Engineer: The surface this nanobody covers on a flowering plant's caffeoyl-CoA O-methyltransferase centres on a strand of aromatic and acidic residues, bordered by loops and a helix.

Target: MHYDFAFVDAEKKMCQEYYELLLQLVRVGGVIVIDNVLWHGKVVDPMVNDAKTISIRNFNKNLMEDKRVSISMVPIGDGMTICRKQ

Starting binder: DVQLVESGGGLVQPGGSLRLSCAASGRTSSTYAIGWFRQAPGKAREFVVAIIRSVILDDAVSLEGRFTISRDNAKNTVYLQINSLRPEDTAVYYCASARLALRFGGHHELFPDYWGQGTLVTVSS

This is the structural model for those sequences.
């Protein structure tokens, strides 16, 4: 059985591990929504380099390069990335 | 950590209405996905409705449009408006926060990591 939709909060340091599990659980053509990817604007500010911000920034970079999904980032609130499994 | 406190339960006559509140404190980002569950005497706890930011997740067939969820971000509070109350709505109502929600078919699964203590709603003549 595979899910057709997943929503996850990107706040935690373990976001990549959640993403890998969700990618296994969601069917091809299914959608994964990742919330809080802009983290109050901190991820795009090169002057902010705390560990949590760096973690989210790296996750977003890896996700943009991930060929297993197609992505859209919606700049509403603290950012939302919509991934469709290919 | 997130703490959730429900209020607004009480005794009400059939056909009446109640507004339940779920006040959240702690990490703000952990309160983006808030759901309501209820547990009637002798029954399993069941999902009622949830809100993720401003998007509402419900199992519309079982609610018949009588339950409305809303959010006031300034107060970190989620509300459940229950209208046209029936005796079968008698239950302890719990709010819960979740960092994961999944869908299979027309059903939503919320995976709560924090629960409130519950508020009792009794519908009786």
């Amino acid at each position: 059985m595979h899910y057709d939709f997943a929503f996850v909060d990107a706040e935690k340091k373990m976001c990549q591990e959640y993403y890998e599990l969700l990618l296994q659980l969601v069917r091809v053509g299914g959608v994964i929504v990742i919330d809080n990817v802009l983290w109050h604007g901190k991820v795009v500010d090169p002057m902010v380099n705390d560990a949590k911000t760096i973690s989210i920034r790296n996750f977003n970079k890896n996700l943009m390069e991930d060929k297993r999904v197609s992505i859209s980032m919606v700049p509403i609130g603290d950012g939302m990335t919509i991934c469709r499994k290919q | 950590d997130v703490q959730l406190v429900e209020s607004g339960g009480g005794l009400v006559q059939p056909g009446g209405s109640l507004r339940l509140s779920c006040a959240a404190s702690g990490r703000t980002s952990s309160t983006y996905a808030i759901g309501w569950f209820r547990q009637a005497p002798g029954k399993a706890r069941e999902f009622v409705v949830a809100i993720i930011r401003s998007v509402i997740l419900d199992d519309a067939v079982s609610l018949e449009g009588r339950f409305t969820i809303s959010r006031d971000n300034a107060k970190n509070t989620v509300y459940l408006q229950i209208n046209s109350l029936r005796p079968e709505d008698t239950a302890v109502y719990y709010c819960a926060s979740a960092r994961l929600a999944l869908r299979f078919g027309g059903h939503h699964e919320l995976f709560p990591d924090y629960w409130g203590q519950g508020t009792l709603v009794t519908v009786s003549s």

Analyst: The binder's CDR3 pairs backbone to backbone with that strand, target Asp4 to Asp9. Numbering is sequential along each chain, and edits are always to the binder. All structures and outcomes here are predictions, with no measurements behind them.

Engineer: Binder Ser29 grazes the target, Ile52 and Leu100 touch its Phe7 and Leu22, and Arg103 salt-bridges its Asp4. Which way does affinity move with Ser29Val, Ile52Tyr, Leu100Phe and Arg103Leu?

Analyst: Downward, in the prediction, so the starting design remains the incumbent, our best so far. No reliable pose emerges, but leucine cannot form that salt bridge, which may contribute.

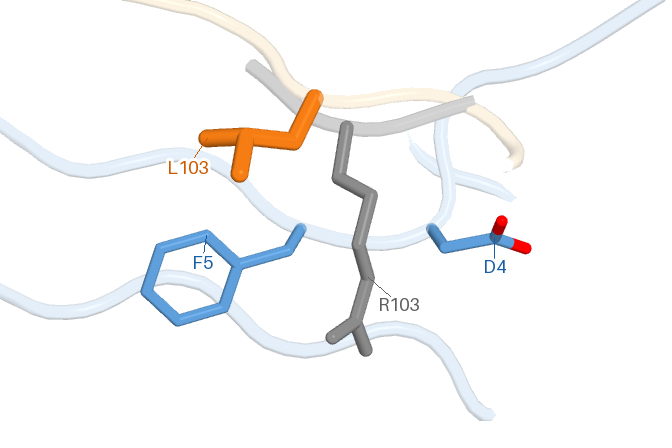
Arg103Leu beside target Asp4 and Phe5, with the old side chain gray, the new orange and target residues blue. Dashes in these pictures mark polar contacts in a single prediction; the text counts only contacts that most of the models share.

Engineer: Binder Tyr32 skims target Asp35, and Leu102 rests against target Tyr3 and Ala6. With Tyr32Lys, Leu100Phe, Leu102Ile and Arg103Ile, would binding suffer?

Analyst: Yes, it is predicted to. The mutant's placement is uncertain; changing three side chains along the paired strand may spoil the fit.

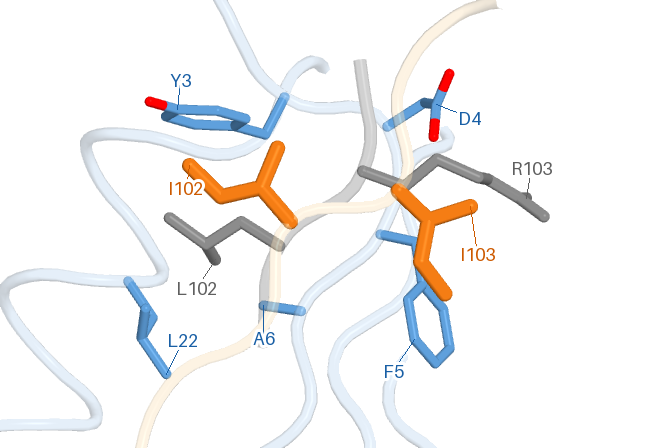
Arg103Ile and Leu102Ile overlaid on the incumbent's pose, along target Tyr3 to Ala6.

Engineer: Binder Arg99 and Ala101 hydrogen-bond to the backbone of target Asp9 and Phe7. Are Tyr32Trp, Arg99Asp, Leu100Pro and Ala101Thr worth making?

Analyst: Probably not; binding is predicted to fall. The geometry is unresolved, though proline could disrupt strand pairing and aspartate could repel target Asp9.

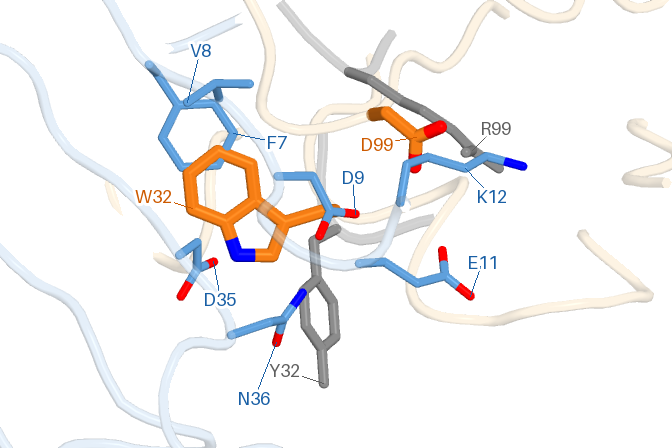
Arg99Asp and Tyr32Trp overlaid on the incumbent's pose, near target Asp9, Lys12 and Asp35.

Engineer: Binder Ser30 brushes target Asp9 and Glu11, while Gly105's backbone bonds to target Asp4. Would a Ser30Arg, Leu100Tyr and Gly105Ser mutant outcompete the incumbent?

Analyst: No, it is expected to lose. Without a dependable pose, crowding between the tyrosine and target Leu22 is only a guess.

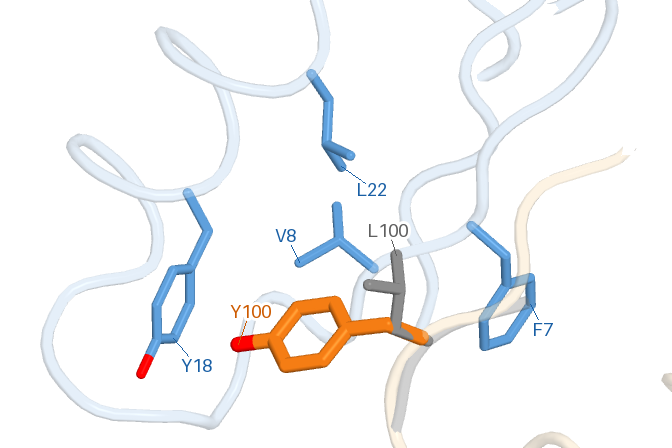
Leu100Tyr near target Val8, Tyr18 and Leu22.

Engineer: Binder Arg53 salt-bridges target Asp35, and Arg99 lies near the target's similarly charged Lys12. Is binding better, worse or the same with Ser30Trp, Arg53Asn, Arg99Ile and Gly105Pro?

Analyst: About the same, as modelled, so the incumbent stays. Trp30 and Asn53 meet target Gly77 and Met80, while Ile99 keeps the backbone bond without the repulsion. These gains may offset the lost salt bridge and position 105's lost hydrogen bond.

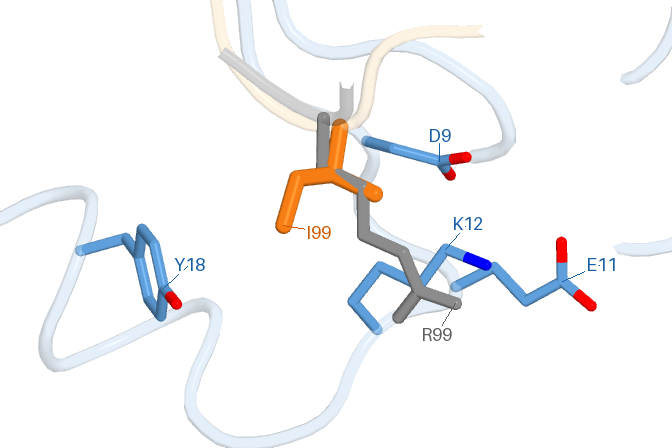
Arg99Ile beside target Asp9 and Lys12.

Engineer: Binder Glu109 hydrogen-bonds to target Tyr3. Where does affinity go with Tyr32Arg, Leu102Ile, Arg103Ile and Glu109Lys?

Analyst: Predicted affinity goes down. The new contacts are unclear, but removing the side chains that bond to target Tyr3 and Asp4 could be costly.

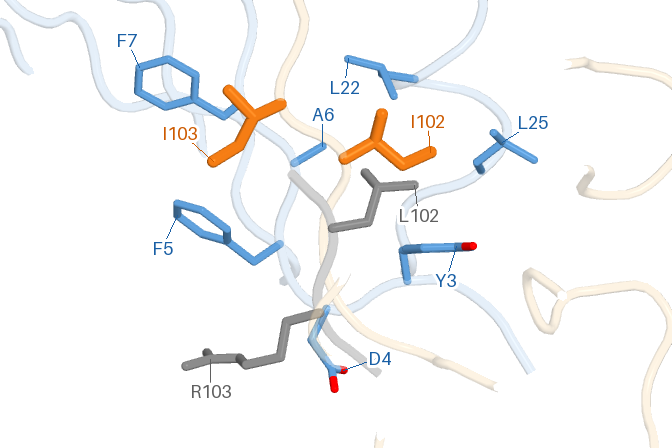
Leu102Ile and Arg103Ile along target Tyr3 to Phe7.

Engineer: Binder Phe104 covers target Met1, His2 and Tyr3, while Ala101 offers just its backbone bond. Would Tyr32Arg, Ala101Tyr, Leu102Val and Phe104Tyr hurt binding?

Analyst: No, predicted binding improves greatly, and this mutant becomes the incumbent. Arg32 salt-bridges target Asp35 and hydrogen-bonds to Asn36. Tyr101 keeps the backbone bond and lies against target Phe5 and Phe7. Val102 and Tyr104 still touch target Tyr3, though Glu109's bond to it goes. Charge pairing and aromatic packing probably help, but no edit is isolated.

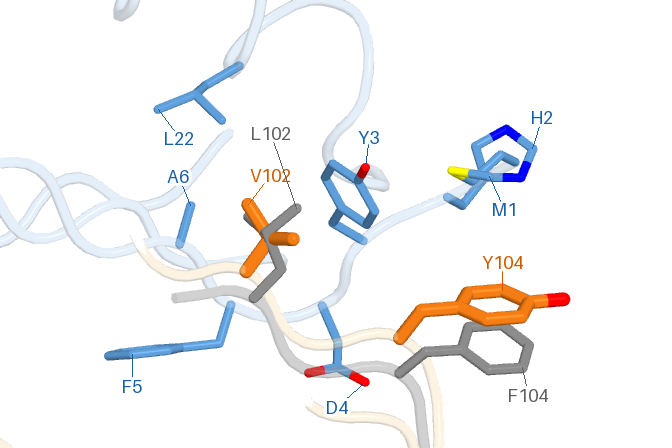
Leu102Val and Phe104Tyr along target Met1 to Ala6.

Engineer: Now binder Arg27 pairs with target Glu11, Ser29's backbone bonds to target Asn36, and Leu100 nestles among target Val8, Lys12, Tyr18 and Leu22. Are Arg27His, Ser29Ala, Arg99Lys and Leu100Asn worthwhile?

Analyst: Probably not; a steep fall is predicted, with no trustworthy pose. Polar asparagine may suit that largely greasy pocket poorly, and histidine is a weak substitute for arginine's charge.

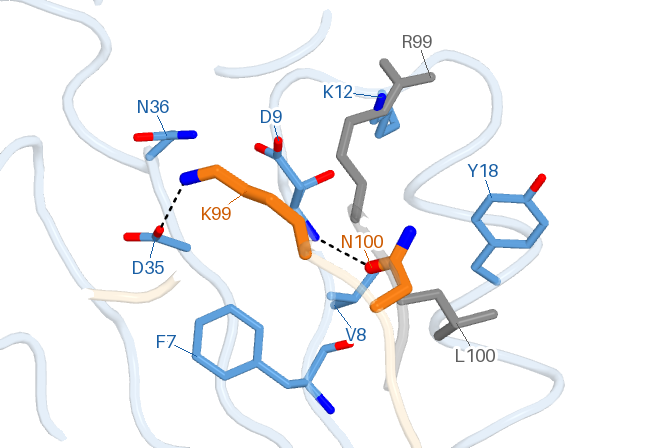
Arg99Lys and Leu100Asn near target Val8, Asp9, Lys12 and Tyr18.

Engineer: Binder Ala33 hardly reaches target Phe7, which Tyr101 covers. Would Ala33Pro, Tyr101Ala, Arg103Gly and Tyr104Phe beat the incumbent?

Analyst: No, the mutant is predicted to lose badly. Its placement is unsettled, but shrinking positions 101 and 103 presumably sacrifices aromatic packing and the bridge to target Asp4.

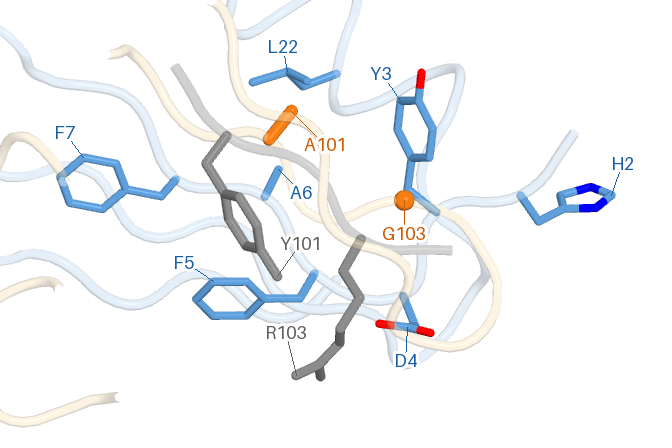
Tyr101Ala and Arg103Gly overlaid on the incumbent's pose, beside target Asp4, Phe5 and Phe7.

Engineer: Binder Arg27 and Arg53 pair with target Glu11 and Asp35, and Tyr104 leans on target His2 and Tyr3. How does an Arg27Ser, Arg53Gln and Tyr104Val mutant compare?

Analyst: Far worse, by prediction. No clear pose supports an explanation, though it gives up two charges facing acids as well as a broad ring.

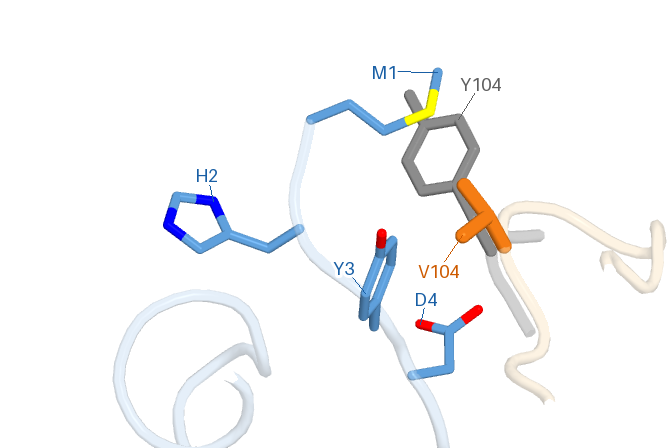
Tyr104Val beside target Met1, His2 and Tyr3.

Engineer: Binder Ala98 grazes target Phe7, and Val102 touches target Tyr3. Which direction does affinity take with Ala98Val, Leu100Tyr, Tyr101Ile and Val102Asp?

Analyst: Sharply downward, as computed. Contacts cannot be assigned reliably; burying aspartate while reshaping its hydrophobic neighbours may disrupt the pairing.

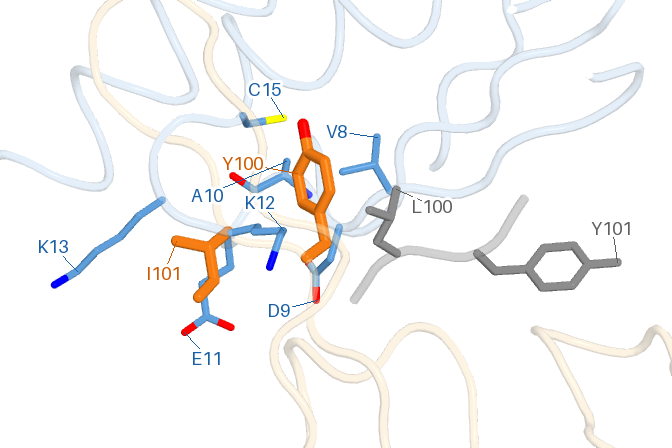
Leu100Tyr and Tyr101Ile overlaid on the incumbent's pose, near target Val8, Asp9 and Lys12.

Engineer: Binder Ile52 touches target Phe7, Leu100 occupies its pocket, and Gly105 bonds to target Asp4. Would binding suffer with Ile52Leu, Leu100Val and Gly105Asn?

Analyst: Yes, severely, in the prediction. Leu52 and Asn105 preserve those contacts, but Val100 loses target Val8 and Leu22. The pose shifts, and binder Arg27 and Asp113 lose their bridges to target Glu11 and Lys12. Valine may be too short here.

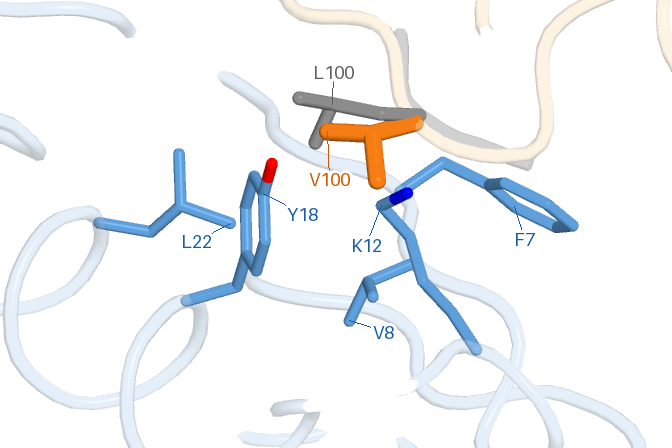
Leu100Val among target Val8, Lys12, Tyr18 and Leu22.

Engineer: Binder Tyr101 spans target Phe5 and Phe7, while Val102 and Tyr104 share target Tyr3. Are Tyr101Ala, Val102Ile and Tyr104Phe worth it?

Analyst: Probably not; predicted binding drops sharply. Ile102 and Phe104 still contact target Tyr3, whereas Ala101 retains only the backbone bond. The missing ring is the likeliest cause, although three edits come together.

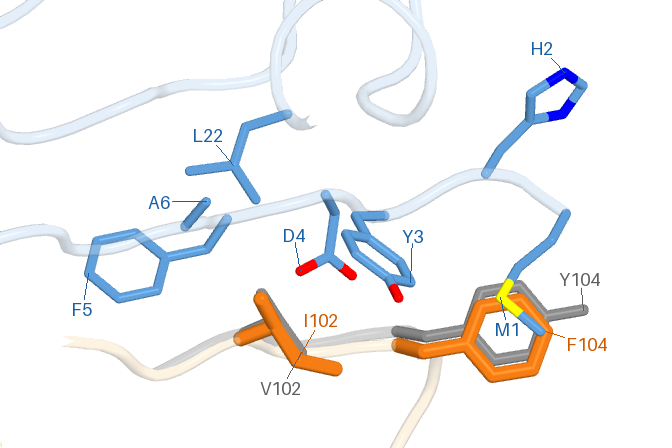
Tyr104Phe and Val102Ile near target Met1, Tyr3 and Ala6.

Engineer: Binder Val55, His108 and Glu109 have no lasting contact with the target. Would Val55Gly, His108Trp and Glu109Lys outcompete the incumbent?

Analyst: Plausibly, yes. Predicted binding improves, and all three edits carry forward. Trp108 settles against target Phe5, while Gly55 and Lys109 find no steady partner. Binder Ile52 and Arg103 lose their packing, and Gly105 its hydrogen bond. The large new ring may outweigh those losses, though the other edits could act indirectly.

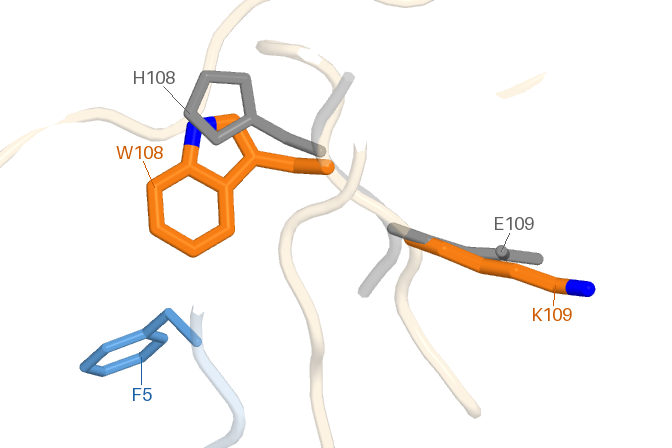
His108Trp and Glu109Lys with target Phe5.

Engineer: Binder Asp58 has no consistent target contact, while Tyr101 and Arg103 grip the target's strand. Is an Asp58Asn, Tyr101Ala, Arg103Ile and Tyr104Phe mutant better, worse or the same?

Analyst: Far worse, as modelled. The backbone bonds survive, and some packing appears, including Ile103 on target Phe5. But the ring contacts from binder positions 101 and 108 vanish, along with bridges to target Asp4 and Lys12. Backbone pairing apparently needs side-chain support.

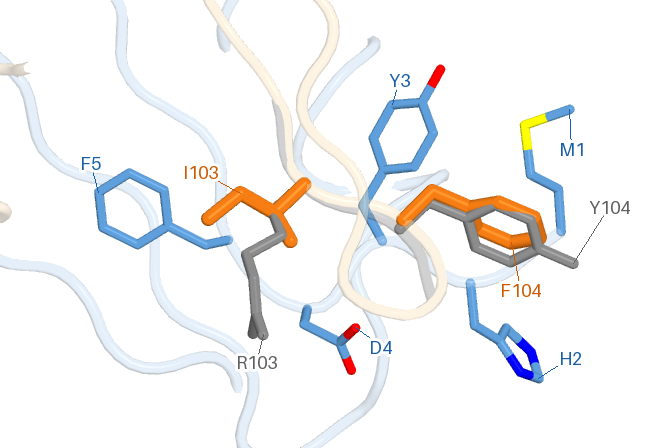
Arg103Ile and Tyr104Phe along target Met1 to Phe5.

Engineer: Binder Tyr104 covers the target's first three residues, Phe111 brushes its Tyr3, and Asp113 pairs with its Lys12. Where do Tyr104Trp, Phe111Tyr and Asp113Asn take affinity?

Analyst: Downward, by prediction. Both new rings keep their predecessors' contacts, but neutral Asn113 scarcely meets target Lys12, suggesting that the salt bridge matters.

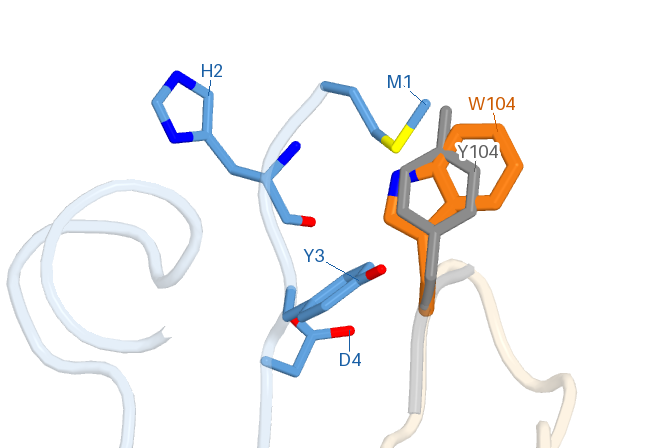
Tyr104Trp beside target Met1, His2 and Tyr3.

Engineer: Binder Arg27 bridges to target Glu11, and Arg32 to target Asp9 and Asp35; binder Ser30 and Phe111 make only glancing contact. Would Arg27Trp, Ser30Asn, Arg32Tyr and Phe111Ala harm binding?

Analyst: Yes, weaker binding is expected. None of the new residues holds a steady contact. Binder Arg99 gains packing against target Glu11, but Arg103 loses its bridge to target Asp4. Lost charge pairing is the likely cost.

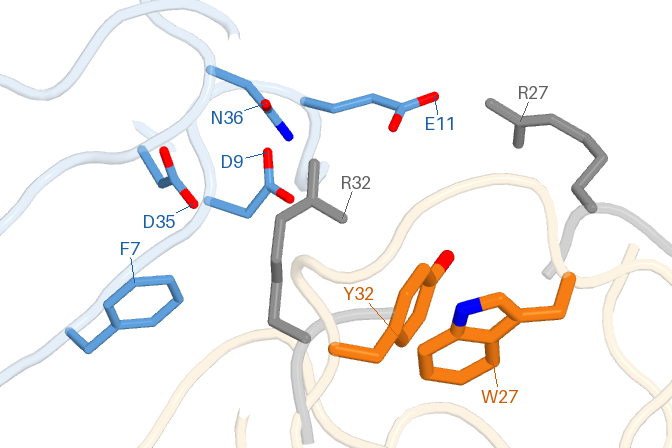
Arg32Tyr and Arg27Trp near target Asp9, Glu11 and Asp35.

Engineer: Which design comes out best overall?

Analyst: The incumbent carrying Tyr32Arg, Val55Gly, Ala101Tyr, Leu102Val, Phe104Tyr, His108Trp and Glu109Lys. It is predicted to bind far better than the start, with a confidently modelled interface.

Final binder: DVQLVESGGGLVQPGGSLRLSCAASGRTSSTRAIGWFRQAPGKAREFVVAIIRSGILDDAVSLEGRFTISRDNAKNTVYLQINSLRPEDTAVYYCASARLYVRYGGHWKLFPDYWGQGTLVTVSS

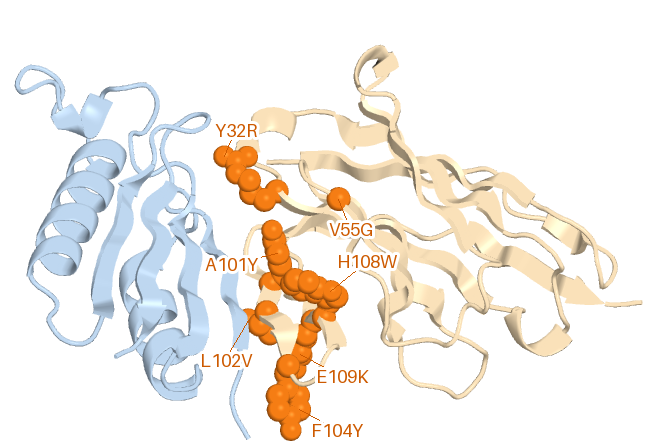
The final complex, with the target pale blue, the binder pale orange and side chains changed from the start as orange spheres.

Engineer: What does this target want from a binder?

Analyst: The predictions favor backbone pairing through binder positions 99, 101 and 103, supported by fitted side chains. That means leucine at 100 reaching target Val8 and Leu22, aromatics at 101 and 108 over the target's Phe5 and Phe7 patch, and a compact hydrophobe at 102 with a ring at 104 against target Tyr3.

Around that core they favor complementary charges: binder Arg27 for target Glu11, Arg32 for target Asp9 and Asp35, Arg103 for target Asp4, and Asp113 for target Lys12. Because the edits come in groups, each preference is an inference, but the predictions argue against replacing Leu100, stripping the ring from 101, putting proline or aspartate into the paired segment, or neutralizing those salt bridges.